# Mutating a minibinder against a Bacteroidales peptidyl-prolyl cis-trans isomerase

Target: MRKLIFSFIVLALFVSSCGEKQVVTQAQLDQLAIEEYLTDNNLDAQSTTSGLYYIIIAAGSTERPASDASITVAYVGKLLNGTVFDQSTTFTGDLNDMISGWKEGIPFIGAGGKIKLLIPSALGYGGQSTGKIPANSVLLFDVTLHSFINP

Starting binder, 86 residues: QQNNEGLTPEEQQQRQSRQRNRRHPKIIKQVKKALKKARKKQKKKLSKEEKEQELRQILEKQFLPKIKNKDDQQWFQLLIQYLIQQ

Structure prediction before any mutation:
């Protein structure tokens, strides 16, 4: 199924360019999907060179978790289509063990902060399907950082 | 070394990335509106490939003359391919 869809994308680009080829990467597709989502929801997000998109809802306190902090959060994780794949009102874990989008994005806020993360698949689970999350999924997270402990 | 008001090089690059994000939102909204209108007018007998080619031609004719920068033209081609495949 996915292989046939991928073949059509390549064929359509070749026909439209008349003798020129254009290869579409997964990162480009994820960026387009995130930008469409932001447009559809009338949201304005910041982005980083890694491709992470984020919206700081509340900055929280001025201290920031280190990349290896123990964090305590509330979160809701969703696919772009609105499917909730995971949530918790209280989760404690080591930021070092989390997906790359969390490791990069959560330090933008302090305790009591709130952030929305729009995570391209390379900064999430990549090409691996896991549970409710298909391969190559963009992930949306609403995260409240309750507290953290820097080592 | 770029030392500018306490910002690290990474923080300065982040600010530049934010500015690049703003170049596309109006185009995305306009293309989606035009695509929705064009799909309502398509003949039911066309194959999937013929429908997609027709939509691409309509969107290119309407929007490509308004886009002067080559990098933005390449971005537009990726955008319309993505939106048509939805």
């Amino acid at each position: 199924m996915r292989k046939l869809i991928f073949s059509f994308i390549v064929l359509a680009l070749f026909v439209s360019s008349c003798g020129e080829k254009q290869v579409v990467t997964q990162a480009q597709l994820d960026q387009l999907a995130i930008e469409e989502y932001l447009t559809d929801n009338n949201l304005d997000a910041q982005s980083t060179t890694s491709g992470l998109y984020y919206i700081i809802i509340a900055a929280g306190s001025t201290e920031r978790p280190a990349s290896d902090a123990s964090i305590t959060v509330a979160y809701v994780g969703k696919l772009l289509n609105g499917t909730v794949f995971d949530q918790s009102t209280t989760f404690t874990g080591d930021l070092n063990d989390m997906i790359s989008g969390w490791k990069e994005g959560i330090p933008f806020i302090g305790a009591g902060g709130k952030i929305k993360l729009l995570i391209p698949s390379a900064l999430g689970y990549g090409g691996q399907s896991t549970g409710k999350i298909p391969a190559n999924s963009v992930l949306l997270f609403d995260v409240t950082l309750h507290s953290f402990i820097n080592p | 070394q770029q030392n500018n008001e306490g910002l690290t090089p990474e923080e300065q690059q982040q600010r530049q990335s934010r500015q690049r994000n703003r170049r596309h939102p109006k185009i995305i909204k306009q293309v989606k509106k035009a695509l929705k209108k064009a799909r309502k007018k398509q003949k039911k007998k066309l194959s999937k490939e013929e429908k997609e080619q027709e939509l691409r031609q309509i969107l290119e004719k309407q929007f490509l003359p308004k886009i002067k920068n080559k990098d933005d033209q390449q971005w537009f081609q990726l955008l319309i391919q993505y939106l048509i495949q939805q």

The site on this Bacteroidales bacterium isomerase included a helical face bearing L32, E35, E36, T39 and D40, with A45, T48 and Y54 alongside. The binder met it with helices 1 and 3. All structures and binding effects here came from computation, not measurement. Each candidate was built on the reference, the best design so far, and compared with it.

## Q81->I, Y82->E

Binder Q81 had no steady contact; Y82 packed on target L32, A33 and E36 and hydrogen-bonded to E36. The predicted effect on binding was strongly unfavorable. No reliable pose emerged, plausibly because glutamate removed aromatic packing and brought negative charge near target E36.

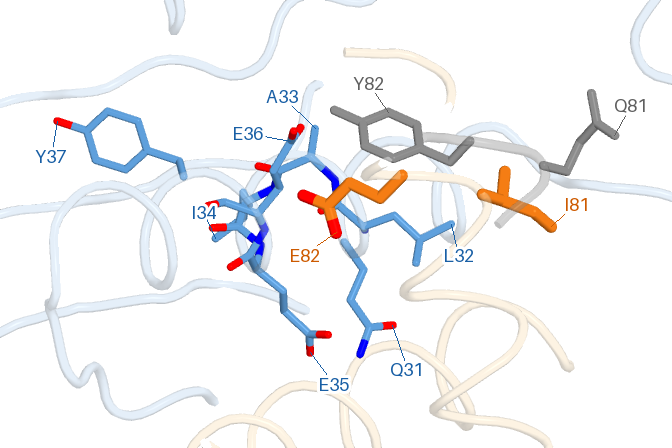
Y82->E and Q81->I overlaid on the earlier pose near target L32, A33 and E36, with old side chains gray, new ones orange and target residues blue. Here and below, any dashes link polar atoms that lie close in one sampled model; the text counts only contacts that most of the models share.

## I28->H, Q81->L

Binder I28 rested on target E35 and T39, while Q81 was free. Predicted affinity stood below the reference's. The pose was uncertain; polar histidine may have replaced isoleucine's packing poorly.

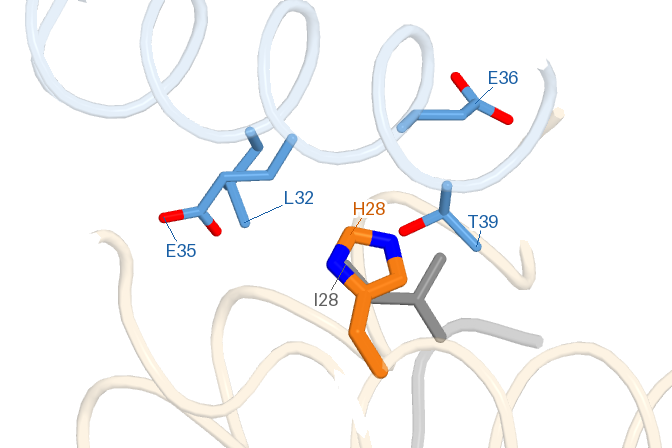
I28->H beside target E35 and T39.

## K43->D, R56->Y, W75->F

Of these binder residues, only W75 held a steady contact, against target L32. This candidate was predicted to bind better and became the reference. In a shifted pose, F75 still covered target L32, and binder R18 gained packing on target Y54. D43 and Y56 made no lasting contact. The smaller ring may have seated more easily, but no mutation was tested alone.

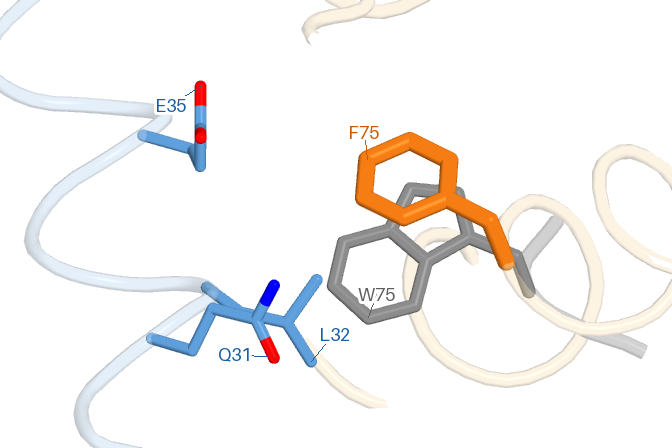
W75->F beside target Q31, L32 and E35.

## Q19->R, L78->T

Binder Q19 grazed target S47, and L78 packed on target Q28. The modelled effect was a large loss of binding. R19 found no partner, T78 only brushed target V24, Q28 and L32, and binder R18 lost its packing on target Y54 as the pose moved. Threonine was probably too short to fill leucine's place.

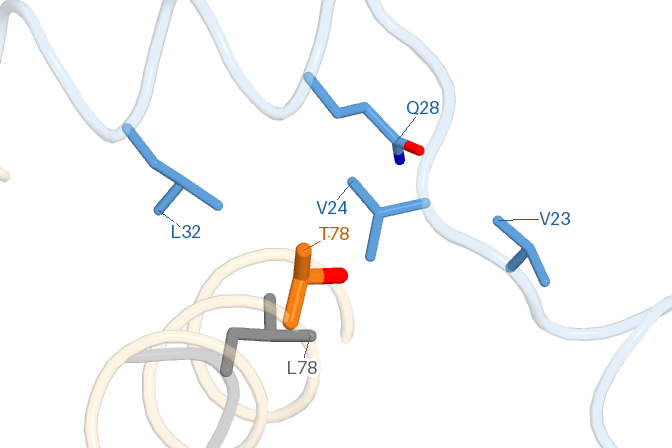
L78->T near target V24, Q28 and L32.

## E11->A, K32->S, F75->I

Binder E11 skimmed target T62, K32 formed salt bridges with target E36 and D40, and F75 covered target L32. Computed affinity fell far below the reference's. No dependable pose remained. Losing the charge pairing, the ring or both could explain this.

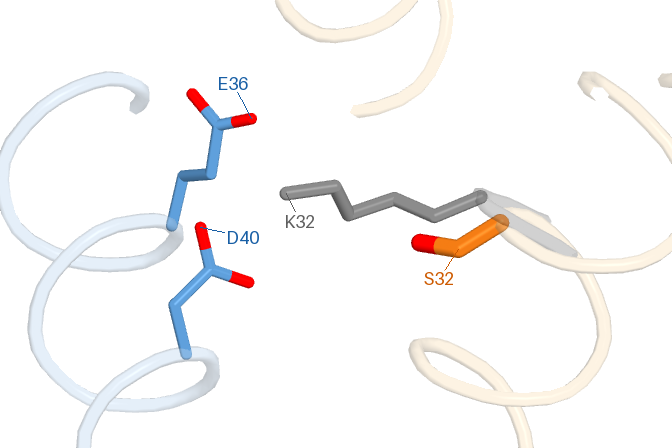
K32->S overlaid on the earlier pose near target E36 and D40.

## R15->M, R18->H, Y56->R

Binder R18 lay on target Y54 and F108; R15 and Y56 had no steady partners. The candidate was expected to bind much worse. M15 took up target F108 as binder Q14 lost it, H18 only grazed target S47 to T49, and R56 brushed target S16. Histidine perhaps lacked arginine's reach, and new hydrogen bonds from binder R20 and R22 in the shifted pose apparently did not compensate.

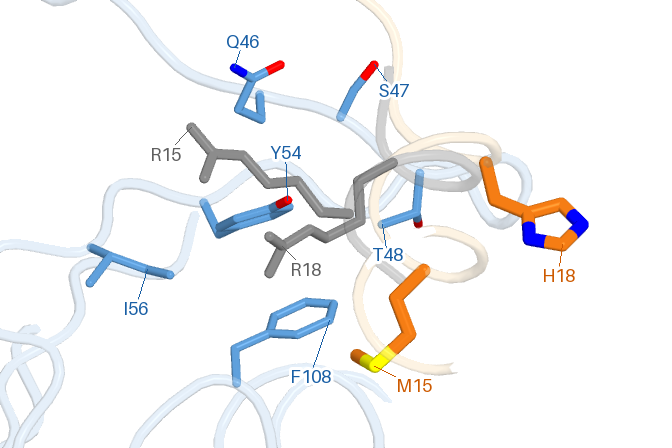
R18->H and R15->M near target S47, T48, Y54 and F108.

## G6->F, K29->H, Y82->L

Binder G6 was free, K29 packed on target T39, and Y82 spanned target L32, A33 and E36. The prediction for binding was sharply unfavorable. The model could not place the binder reliably. Like glutamate earlier, leucine lacked tyrosine's ring and hydroxyl, a possible shared cause.

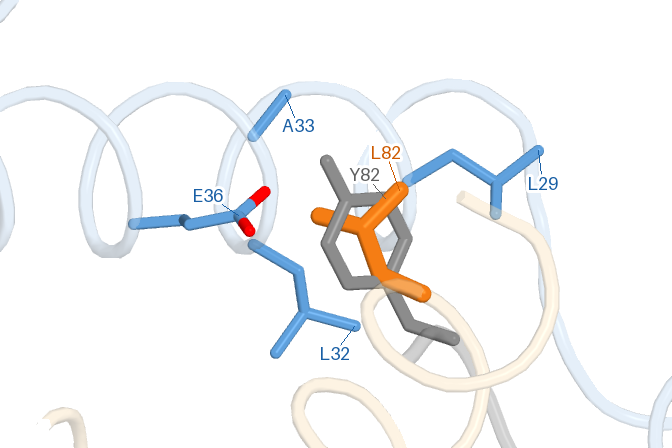
Y82->L overlaid on the earlier pose near target L32, A33 and E36.

## F75->L, L78->F

Binder F75 sat on target L32, and L78 on target Q28. Predicted affinity after the swap stood far below the reference's. The pose was unresolved although the composition was unchanged, suggesting that shape at each position mattered beyond hydrophobicity.

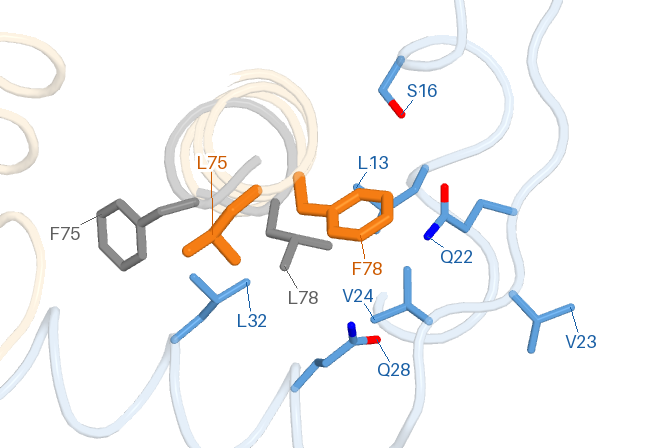
L78->F and F75->L near target V24, Q28 and L32.

## P25->R, K32->L, L78->R

Binder P25 lightly touched target T39, K32 paired with target E36 and D40, and L78 met target Q28. Binding was modelled as much weaker. No credible pose was found. Leucine could not form lysine's salt bridges, and arginine may have fitted poorly at 78.

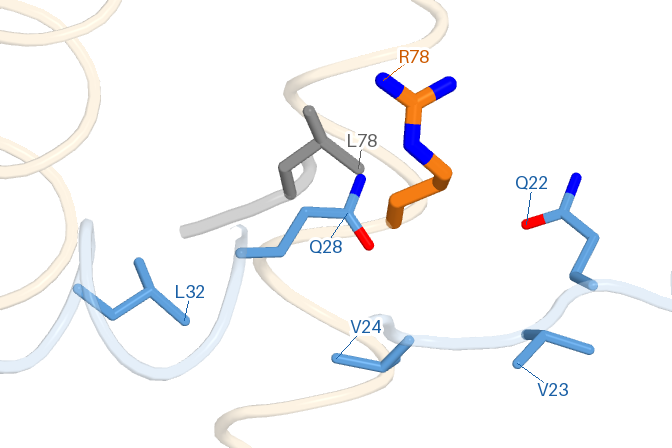
L78->R near target V24, Q28 and L32.

## K32->M, L78->R, L83->K

Binder K32 and L78 held those same contacts, and L83 grazed target E36. The computed effect on binding was strongly unfavorable. Again the pose was uncertain. Methionine offered lysine's approximate length without its charge, but the accompanying mutations prevented a clean test.

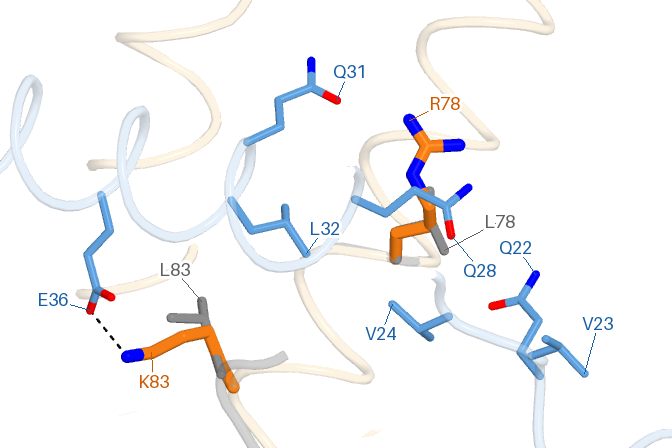
L78->R and L83->K near target Q28, L32 and E36.

## Q14->A, L78->Y, Q81->T

Binder Q14 packed on target F108, L78 packed on target Q28, and Q81 brushed target V23 and V24. Expected affinity dropped well below the reference's. No trustworthy pose appeared. Smaller, aromatic and charged replacements for L78 had all accompanied large losses, hinting at a close fit for leucine.

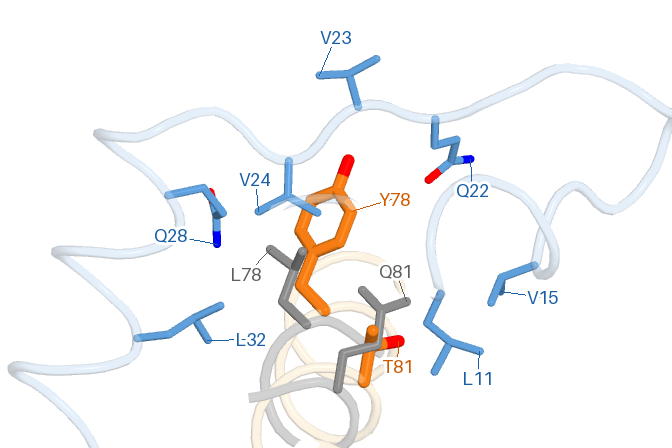
L78->Y and Q81->T near target V23, V24 and Q28.

## Q19->H, R23->I, Q85->K

Binder Q19 grazed target S47, R23 formed salt bridges with target E35 and D44, and Q85 was free. This candidate was predicted to bind far worse. I23 hardly reached target E35, and K85 found no partner. The shifted pose put H19 on target Q46 and binder F75 on target Q31, but binder R18 lost its packing on target Y54. The missing salt bridges were the likeliest cost.

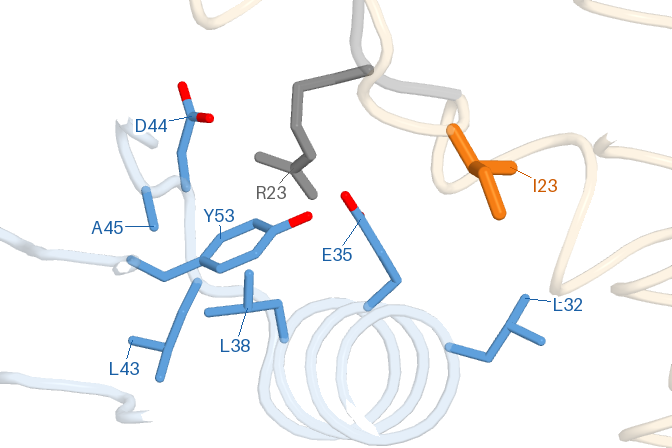
R23->I near target E35 and D44.

## L7->Y, F75->Y, Q81->E

Binder L7 was free, F75 covered target L32, and Q81 skimmed target V23 and V24. The modelled effect on binding was unfavorable. Y7 stayed free, Y75 kept target L32, and E81 packed on target F14. However, binder Q14, R18 and K32 lost packing on target F108, Y54 and E36, respectively, so the shift in pose may have cost more than it gained.

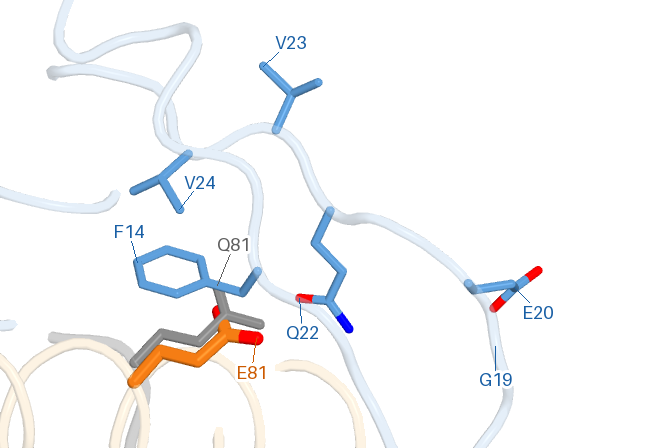
Q81->E near target F14, V23 and V24.

## Q13->E, Q53->E

Binder Q13 had no steady contact, and Q53 just reached target V15. Predicted affinity stood about level with the reference's, which was retained. The pose moved, but neither glutamate engaged the target, consistent with the lack of change.

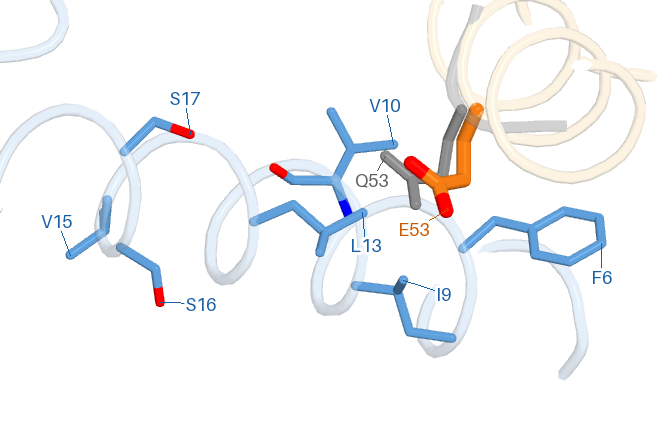
Q53->E near target V15 and S16.

## P25->S, Q53->E

Binder P25 grazed target T39, and Q53 grazed target V15. The candidate was predicted to bind far better and became the reference. S25 hydrogen-bonded to target T39, while E53 made no steady contact. In the shifted pose, binder Q13 bonded to the target S47 backbone, and binder Q14 traded target F108 for Q46 and Y54. Binder R18 and Y82 lost packing on target Y54 and E36, respectively.

Since Q53->E had changed little in the preceding pair, serine was the likelier contributor. It supplied a hydroxyl and restored the backbone NH that proline lacks, possibly relaxing helix 1.

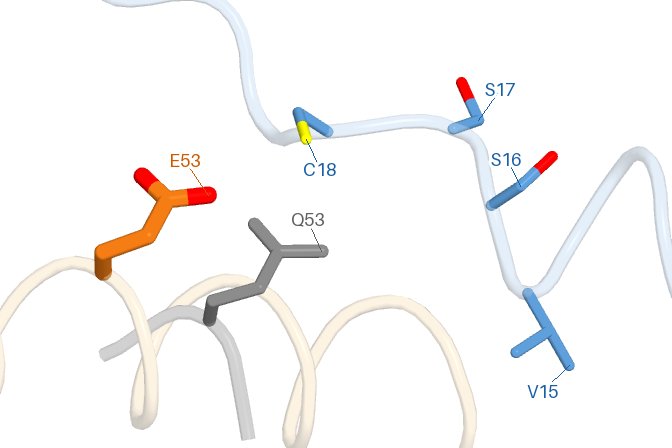
Q53->E near target V15, S16 and S17.

## N21->R, S25->T

Binder N21 hydrogen-bonded to target S47 and the A45 backbone and packed on target Y53; S25 bonded to target T39. The computed effect on binding was unfavorable. R21 instead packed on target E35 and L38, forming a salt bridge with E35, while T25 only brushed target T39. The new charge pair and gains elsewhere apparently did not repay the lost short-side-chain hydrogen bonds.

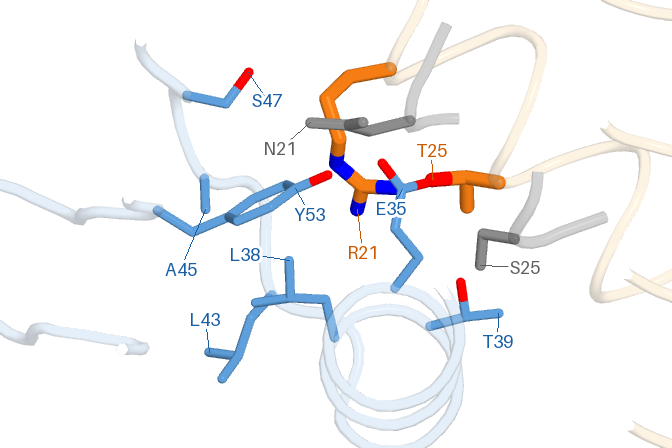
N21->R and S25->T near target E35, T39, A45 and S47.

## E10->D, K29->E, E53->A

Binder E10 skimmed target F108, K29 packed on target T39, and E53 was free. Modelled affinity stayed about level, and the reference was kept. D10 and A53 had no steady partners, and E29 grazed target T39. Binder I28 gained target E36, while binder Q14 lost its bond to target Y54, and binder Y56 and Q81 left target K21. These lost contacts seemed dispensable or offset.

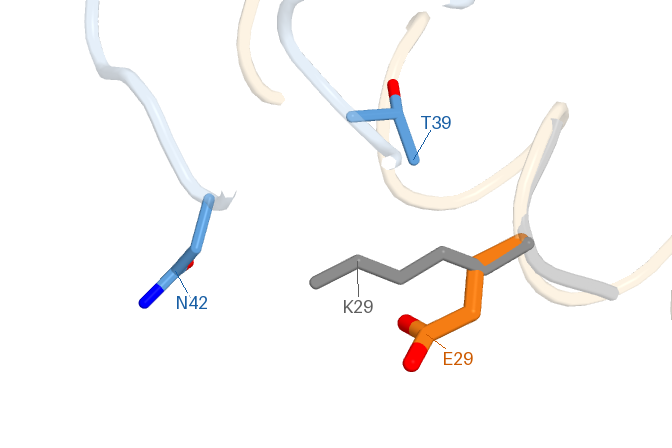
K29->E near target T39 and N42.

## Q13->H, Q57->A, F75->Q

Binder Q13 bonded to the target S47 backbone, Q57 was free, and F75 packed on target L32 and E35. Weaker binding was predicted. The pose shifted, H13 settled on target T49, and neither A57 nor Q75 held a contact. Losing the ring over target L32 probably hurt, though the lost backbone bond could have contributed.

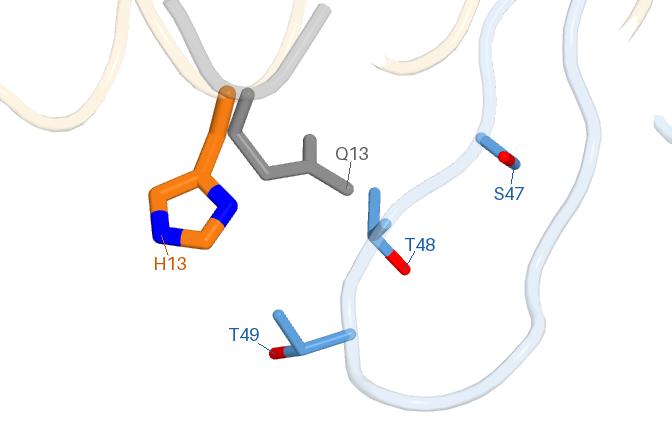
Q13->H near target S47, T48 and T49.

## S25->H, L79->E

Binder S25 bonded to target T39, and L79 packed on target L32. The predicted effect on binding was unfavorable. In a shifted pose, H25 packed on target T39 and N42 without the hydrogen bond, and E79 still met target L32. That lost bond, or a charge against leucine, could account for the decline.

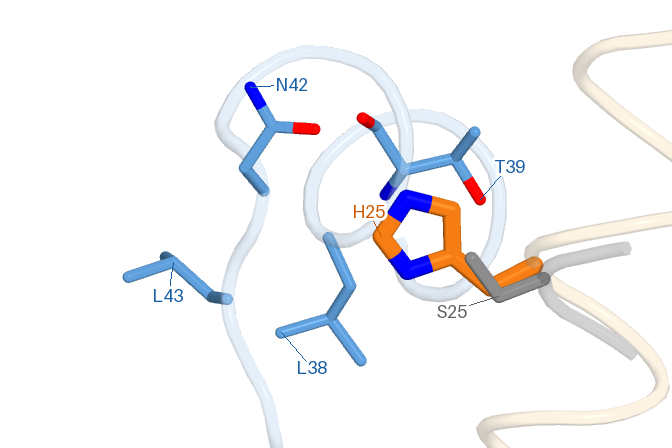
S25->H near target T39 and N42, with the old binder overlaid on the new pose.

## The final design and what the target favors

The best design carried K43->D, R56->Y and W75->F, followed by P25->S and Q53->E. It had a confidently modelled interface and was predicted to bind far better than the start.

Final binder: QQNNEGLTPEEQQQRQSRQRNRRHSKIIKQVKKALKKARKKQDKKLSKEEKEEELYQILEKQFLPKIKNKDDQQFFQLLIQYLIQQ

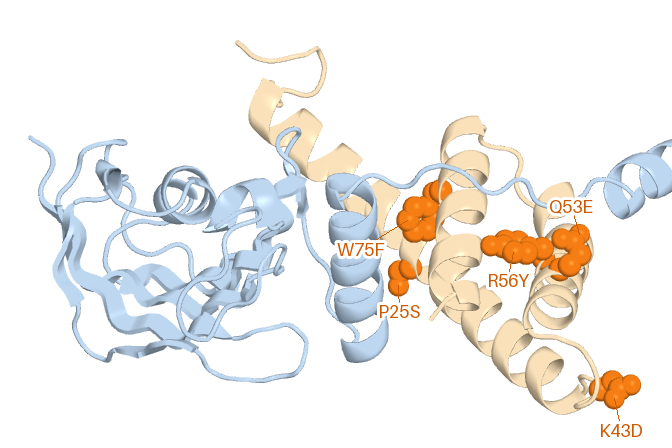
The final complex, target pale blue and binder pale orange, with side chains differing from the start as orange spheres.

Because mutations came in groups, preferences at single positions remained inferences. On binder helix 3, the predictions favored a shaped hydrophobic patch: F75 and L79 over target L32, L78 against target Q28, and Y82 covering target L32 and A33 while hydrogen-bonding to E36.

On binder helix 1, they favored compact polar side chains, with N21 bonding to target A45 and S47, and S25 to target T39. Binder I28 supplied packing on target E35 and T39, while Q13, S17 and R20 added bonds to target S47. Positive charge suited the acidic surface: binder K32 paired with target E36 and D40, R22 paired with target D44, and R18 and R23 also appeared worth keeping.

The predictions argued against removing those charges, replacing binder L78 or Y82, losing the ring at 75, or putting proline or anything bulkier than serine at 25. Binder positions 10 and 53 looked more forgiving.